Minibinder variants against an Aeromonas SOCS box domain-containing protein

Target, a SOCS box domain-containing protein from Aeromonas: MLPLIFATLLLINDPKPTMEAQDICEQFVRTRIEIASFDEISALPIPQKVGEWLVEGQVKGPEGPLLFACHLDHQAERWILLNFSLWAPQPIKEV

Starting binder: SEEEERERAREFRDIFREVYEHLAEELAAAIRAGGAVSPEELERIFRKMRQYRRFFLQASPALQ

Predicted starting complex, target first:
Amino acid sequence: MLPLIFATLLLINDPKPTMEAQDICEQFVRTRIEIASFDEISALPIPQKVGEWLVEGQVKGPEGPLLFACHLDHQAERWILLNFSLWAPQPIKEV
Amino acid sequence: SEEEERERAREFRDIFREVYEHLAEELAAAIRAGGAVSPEELERIFRKMRQYRRFFLQASPALQ
């Protein structure tokens, strides 16, 4: 049987807060990117930080793919954005 | 400001590093314990770990 951490890696955590964290982070991304098309998104609790979540993923931006991350705090059915960033991924190089 | 952006980037760098290291330790422990993981599940796990490592390396272009 897989440990609980593999369930997190397989995106099979408690589905309700996981989906909520993803939805909240998507909303913040959409305030930065006019037409957001999400390629990948995942959320998991941050180890040893009770109530804190990391959401990360990739979205199609106007000049190519962007990486995003949200640092969220989940308090009594509320989500608080602690930090948010978007990055352009580095091109693949090295032959 | 640039200083605020660097502080936010450092926070994410540290979070991604902690998450990646934690997941890597748990994966290694599961393998040592002889857990059964399908090839498809392994590929998903490795893809996610590569993505977290990528985020860690790119969390702050200003810090690189």

All structures and binding effects here are computed, and none has been tested by experiment.

Mutant 1. The change is Q to N at position 51, in binder helix 2, where glutamine hydrogen-bonds to target E56. Compared with the starting parent, it is predicted to enhance affinity. N51 only grazes target E40, while binder R54 gains target I92 and binder E11 loses its hydrogen bond to target H71. These contacts do not clearly explain the gain. This becomes the parent.

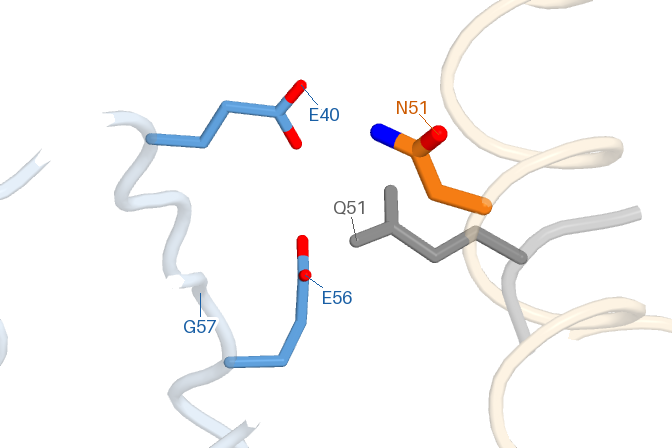
Q to N at position 51, with the old side chain gray, the new one orange, and target E40, E56 and G57 blue. Here and below, any dashes link polar atoms that lie close in one sampled model; some don't hold up in repeat predictions, and the text doesn't count them.

Mutant 2. P to A at position 61 replaces a helix 2 proline resting against target W87. According to the structural model, this greatly increases binding. A61 just brushes target P91, but binder F12 now reaches target W87 and binder E11 regains its bond to target H71. Removing proline may let the helix settle more favorably. The change is carried forward.

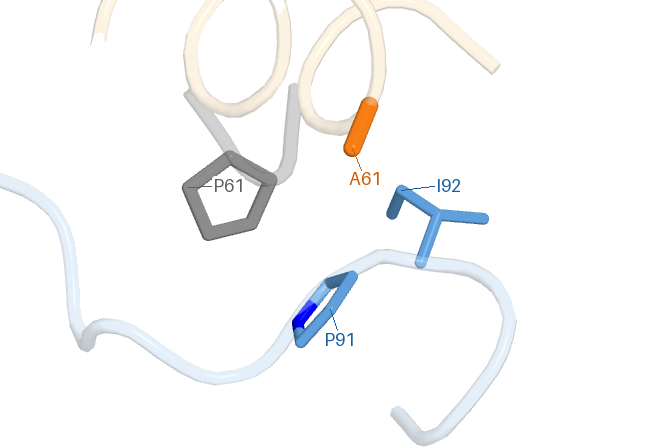
P to A at position 61 near target P91 and I92, with the old binder overlaid on the new pose.

Mutant 3. E to Q at position 26 alters a helix 1 residue that skims target I5, F6, T8 and L9. With this change included, the binder is expected to track the parent closely. Q26 lies against target L9 and L10, but neither this contact nor the lost charge seems to matter. The parent stays.

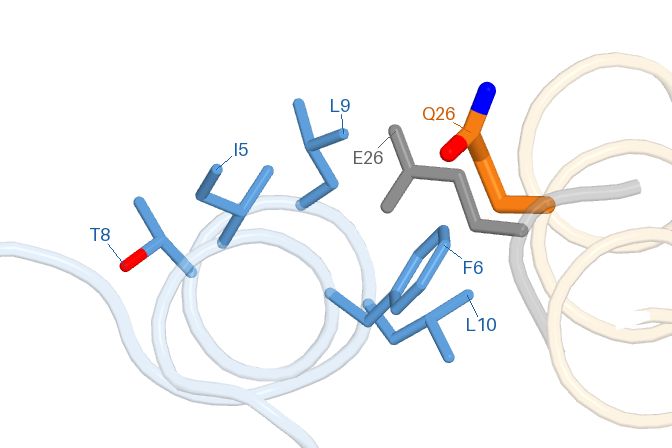
E to Q at position 26, with target F6, L9 and L10.

Mutant 4. H to I at position 22 replaces a helix 1 contact with target P47. The change is worth a look because it does not move predicted binding. I22 also meets target P47, suggesting that this contact needs no histidine ring. The parent is retained.

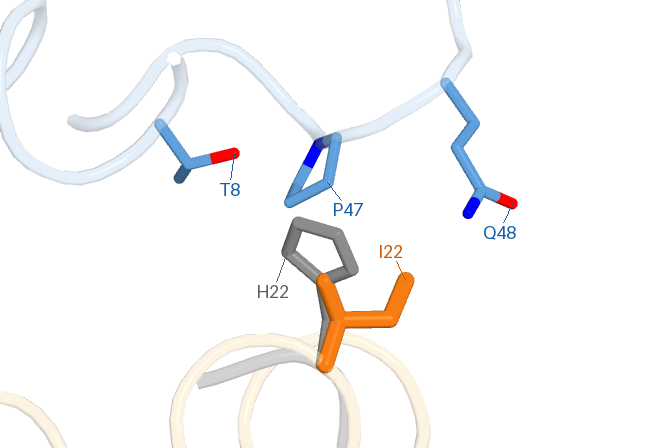
H to I at position 22, with target T8, P47 and Q48.

Mutant 5. A to L at position 9 enlarges a helix 1 residue with no consistent target contact. The binding computed for this mutant is stronger than the parent's. Binder L9 sits against target W87, which also gains binder F16 while losing binder F12, and binder Y52 adds a hydrogen bond to target E56. Leucine probably covers nonpolar tryptophan surface beyond alanine's reach. This is the new parent.

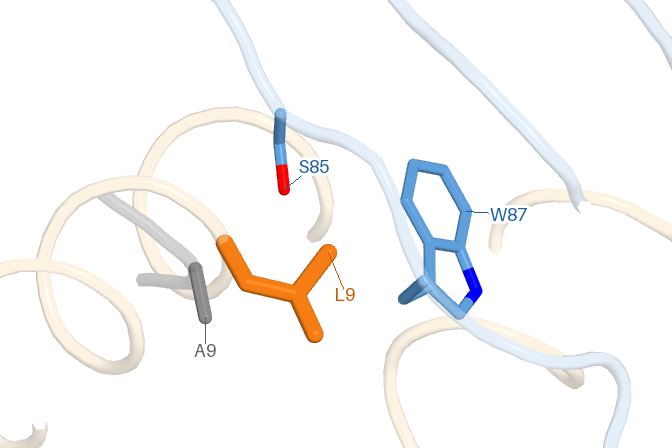
A to L at position 9, with target S85 and W87.

Mutant 6. R to Y at position 8 replaces a helix 1 residue that meets target N83 through packing and a backbone hydrogen bond. If the binder takes on this change, its engagement is predicted to be severely impaired. Y8 finds no lasting contact, and the binder shifts on the target. The bulky ring may not fit the arrangement that supports the backbone bond. The parent stays.

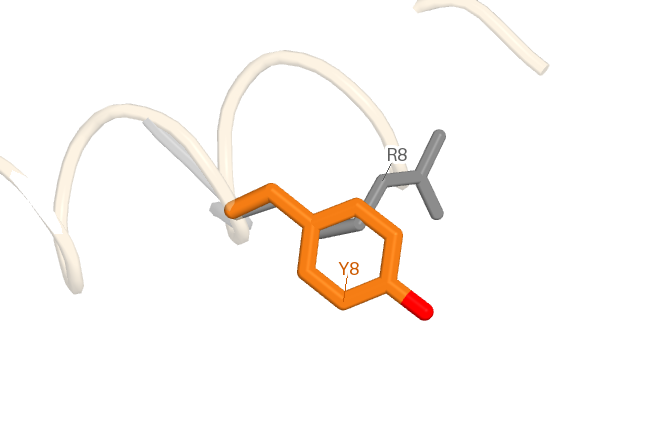
R to Y at position 8, with the old binder overlaid on the new pose and no target residue near enough to draw.

Mutant 7. F to M at position 55 removes a helix 2 ring lying against target E56, G57, L67 and W87. Relative to the parent, it is predicted to reduce affinity. M55 keeps all these partners but G57, while binder Y52 and R54 lose their respective hydrogen bonds to target E56 and Q58. A flexible chain probably fills this surface less well than a flat ring. The change is dropped.

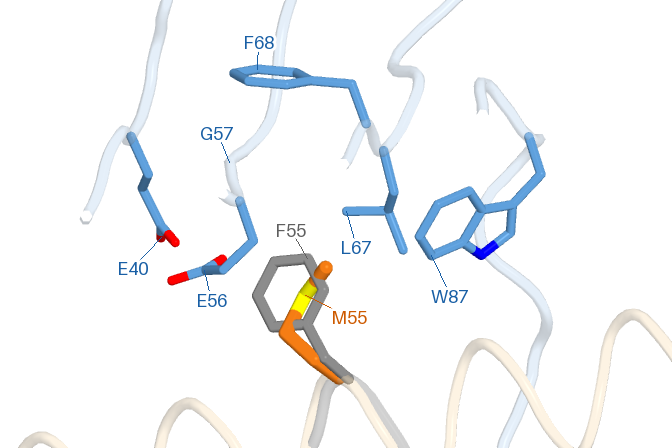
F to M at position 55, with target E56, G57, L67 and W87.

Mutant 8. F to R at position 16 alters a helix 1 residue touching target L54, E56 and W87. In the structural model, binding decreases sharply. R16 forms a salt bridge with target E56 but gives up target L54 and W87, and binder R8 loses its backbone bond to target N83. The charge pair apparently cannot repay the lost hydrophobic packing. The parent keeps F16.

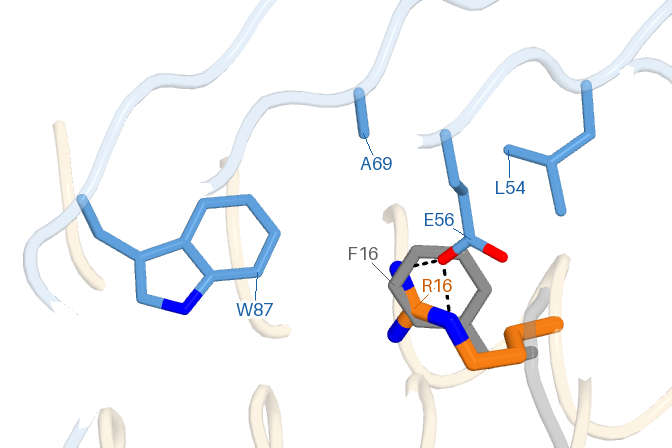
F to R at position 16, with target L54, E56, A69 and W87.

Mutant 9. E to Y at position 41 replaces a helix 2 contact with target L9. A binder carrying this change is expected to bind much like the parent. Y41 leans on target L11 instead, plausibly an even trade of one leucine for another. The parent is unchanged.

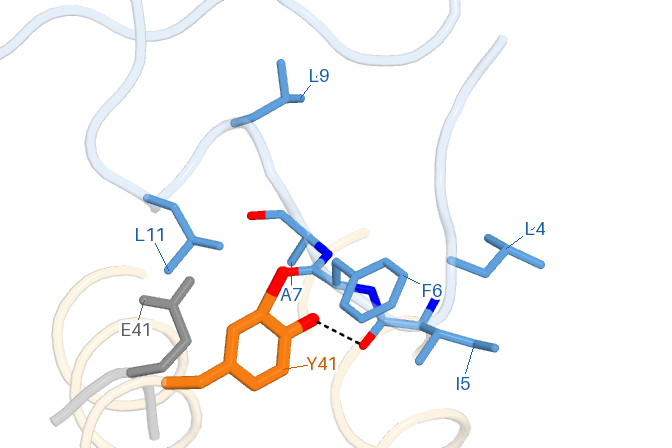
E to Y at position 41, with target F6, L9 and L11.

Mutant 10. A to Y at position 59 enlarges a helix 2 residue that lightly touches target W87. This one merits attention because it impairs modeled binding. Y59 contacts target S85 and W87 and hydrogen-bonds to the serine, but the binder moves, separating its F16 from target W87 and breaking the bond from its N51 to target E56. Tyrosine seems to crowd an already occupied patch. The change is not kept.

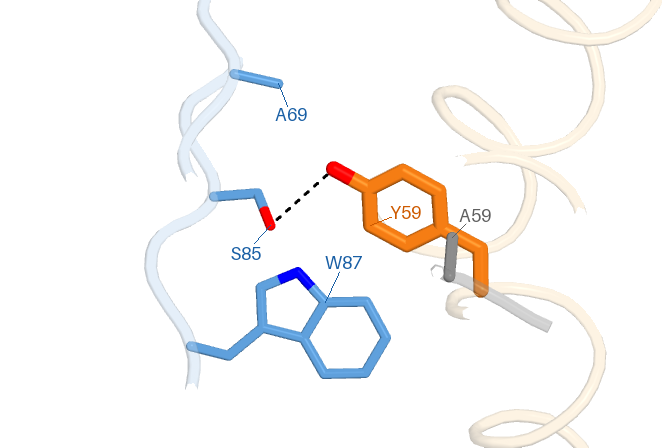
A to Y at position 59, with target A69, S85 and W87.

Mutant 11. N to R at position 51 replaces an asparagine that, in the current parent, hydrogen-bonds to target E56. This mutant's predicted binding is on par with the parent's. R51 forms salt bridges with target E40 and E56 and bonds to the latter's backbone, while binder R54 loses its bond to target Q58. That loss and the cost of desolvating charges may offset the gains. The parent keeps N51.

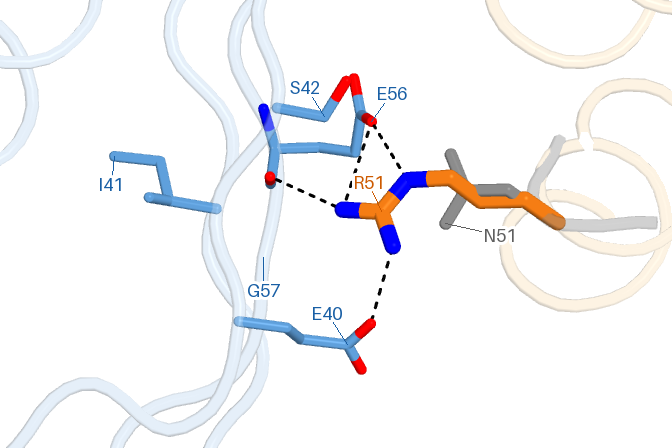
N to R at position 51, with target E40, S42 and E56.

Mutant 12. L to T at position 57 alters a helix 2 residue in faint contact with target I92. If the binder adopts it, engagement is expected to be preserved. T57 rests more fully against target I92, a contact that appears to contribute little. The parent stands.

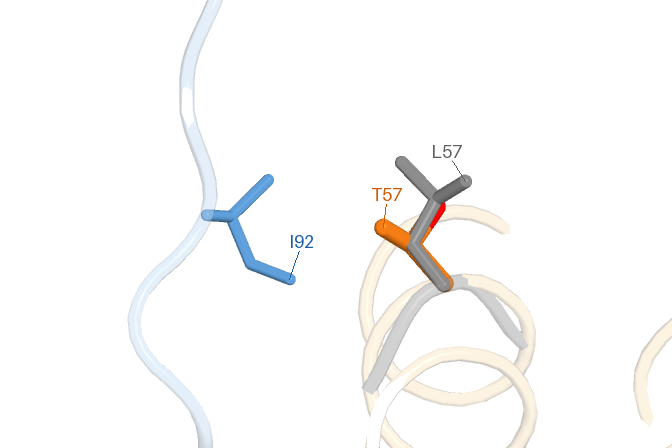
L to T at position 57, with target I92.

Mutant 13. R to N at position 8 replaces the arginine that touches target N83 and makes a backbone hydrogen bond to it. Compared with the parent, it is predicted to preserve affinity. N8 keeps both interactions, which tyrosine loses, so backbone placement probably matters more here than positive charge. The parent keeps R8.

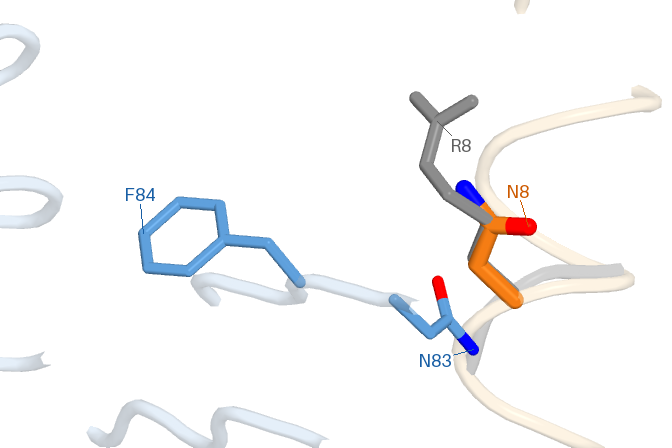
R to N at position 8, with target N83 and F84.

Mutant 14. F to S at position 55 exchanges the ring that contacts target E56, G57, L67 and W87. The model indicates a large decrease in binding. S55 hydrogen-bonds to target E56, but the packing disappears, as do hydrogen bonds from binder N51 and Y52 to that glutamate. Together with the milder loss for methionine, this suggests that the site needs nonpolar bulk. The change is discarded.

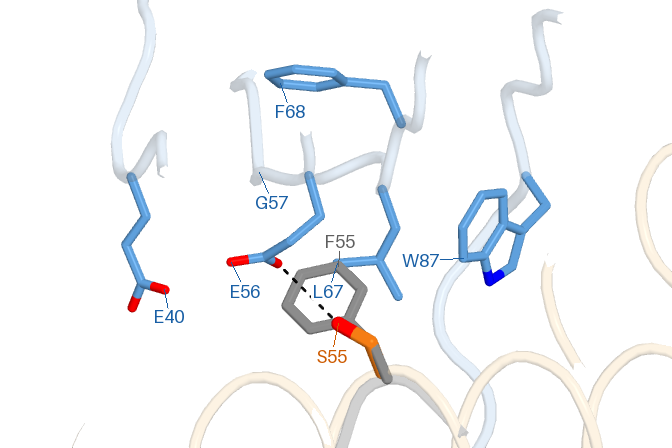
F to S at position 55, with target E56, G57, L67 and W87.

Mutant 15. A to L at position 30 enlarges a helix 1 residue with no stable target contact in the parent. With leucine in place, the binder is predicted to keep pace with the parent. L30 finds no regular partner either, which likely explains the result. The parent stays.

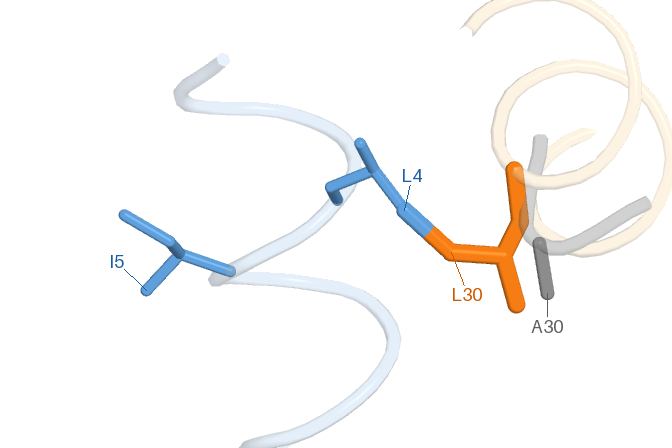
A to L at position 30, with target L4 and I5.

Mutant 16. F to L at position 12 replaces a helix 1 ring nestled among target L54, A69, C70, H71, N83, F84 and S85. The change is notable because computed binding holds steady. L12 retains target A69, N83 and S85, and binder F16 gains target A69. Leucine and the neighboring ring may together cover enough of the patch. The parent keeps F12.

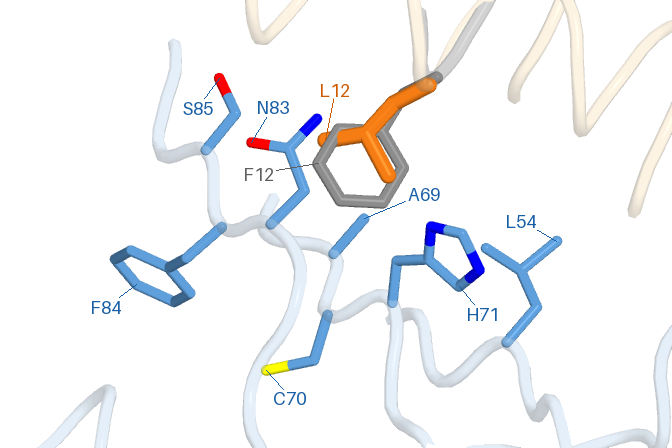
F to L at position 12, with target L54, A69, H71, N83 and S85.

Mutant 17. H to D at position 22 puts an acid in place of the histidine touching target P47. Modeled binding for this mutant is comparable to the parent's. D22 still meets target P47, as isoleucine does, so the position seems largely indifferent to chemistry. The parent is retained.

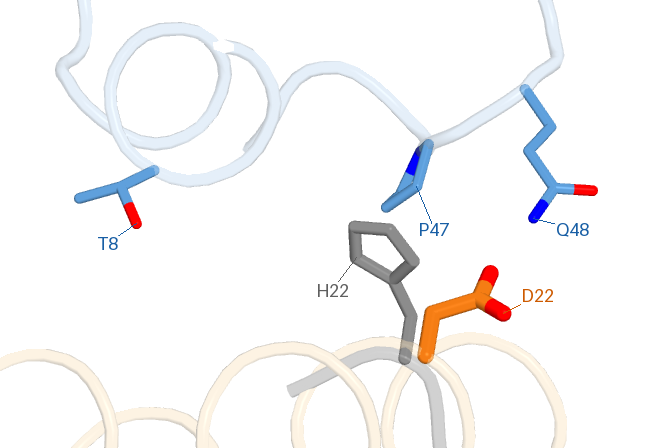
H to D at position 22, with target T8, P47 and Q48.

The best design overall is mutant 5, which combines Q to N at position 51, P to A at position 61 and A to L at position 9. It is predicted to bind far better than the starting binder.

Final sequence: SEEEERERLREFRDIFREVYEHLAEELAAAIRAGGAVSPEELERIFRKMRNYRRFFLQASAALQ

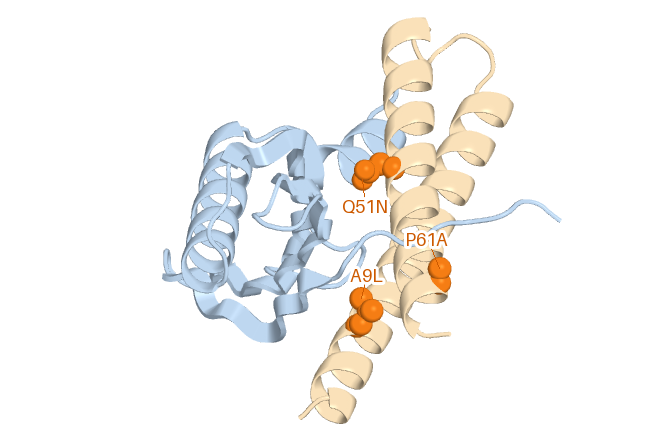
The final complex, with the target pale blue, the binder pale orange and side chains that differ from the start as orange spheres.

The predictions favor a binder that lays hydrophobic side chains across the target strands bearing L54, L67, A69 and W87. On the binder, this means phenylalanine at 16 and 55, leucine at 9, and phenylalanine or leucine at 12. Around that core, they favor arginine or asparagine at binder position 8, preserving the backbone bond to target N83, and asparagine or arginine at 51, which joins binder Y52 in engaging target E56. Alanine is preferred to proline at binder position 61.

The changes to avoid in the binder are tyrosine at 8 or 59, arginine at 16, and methionine or serine at 55. Even a new salt bridge at 16 or hydrogen bond at 55 is not predicted to make up for losing the ring. Binder positions 22, 26, 30, 41 and 57 tolerate the changes tried, with no predicted gain.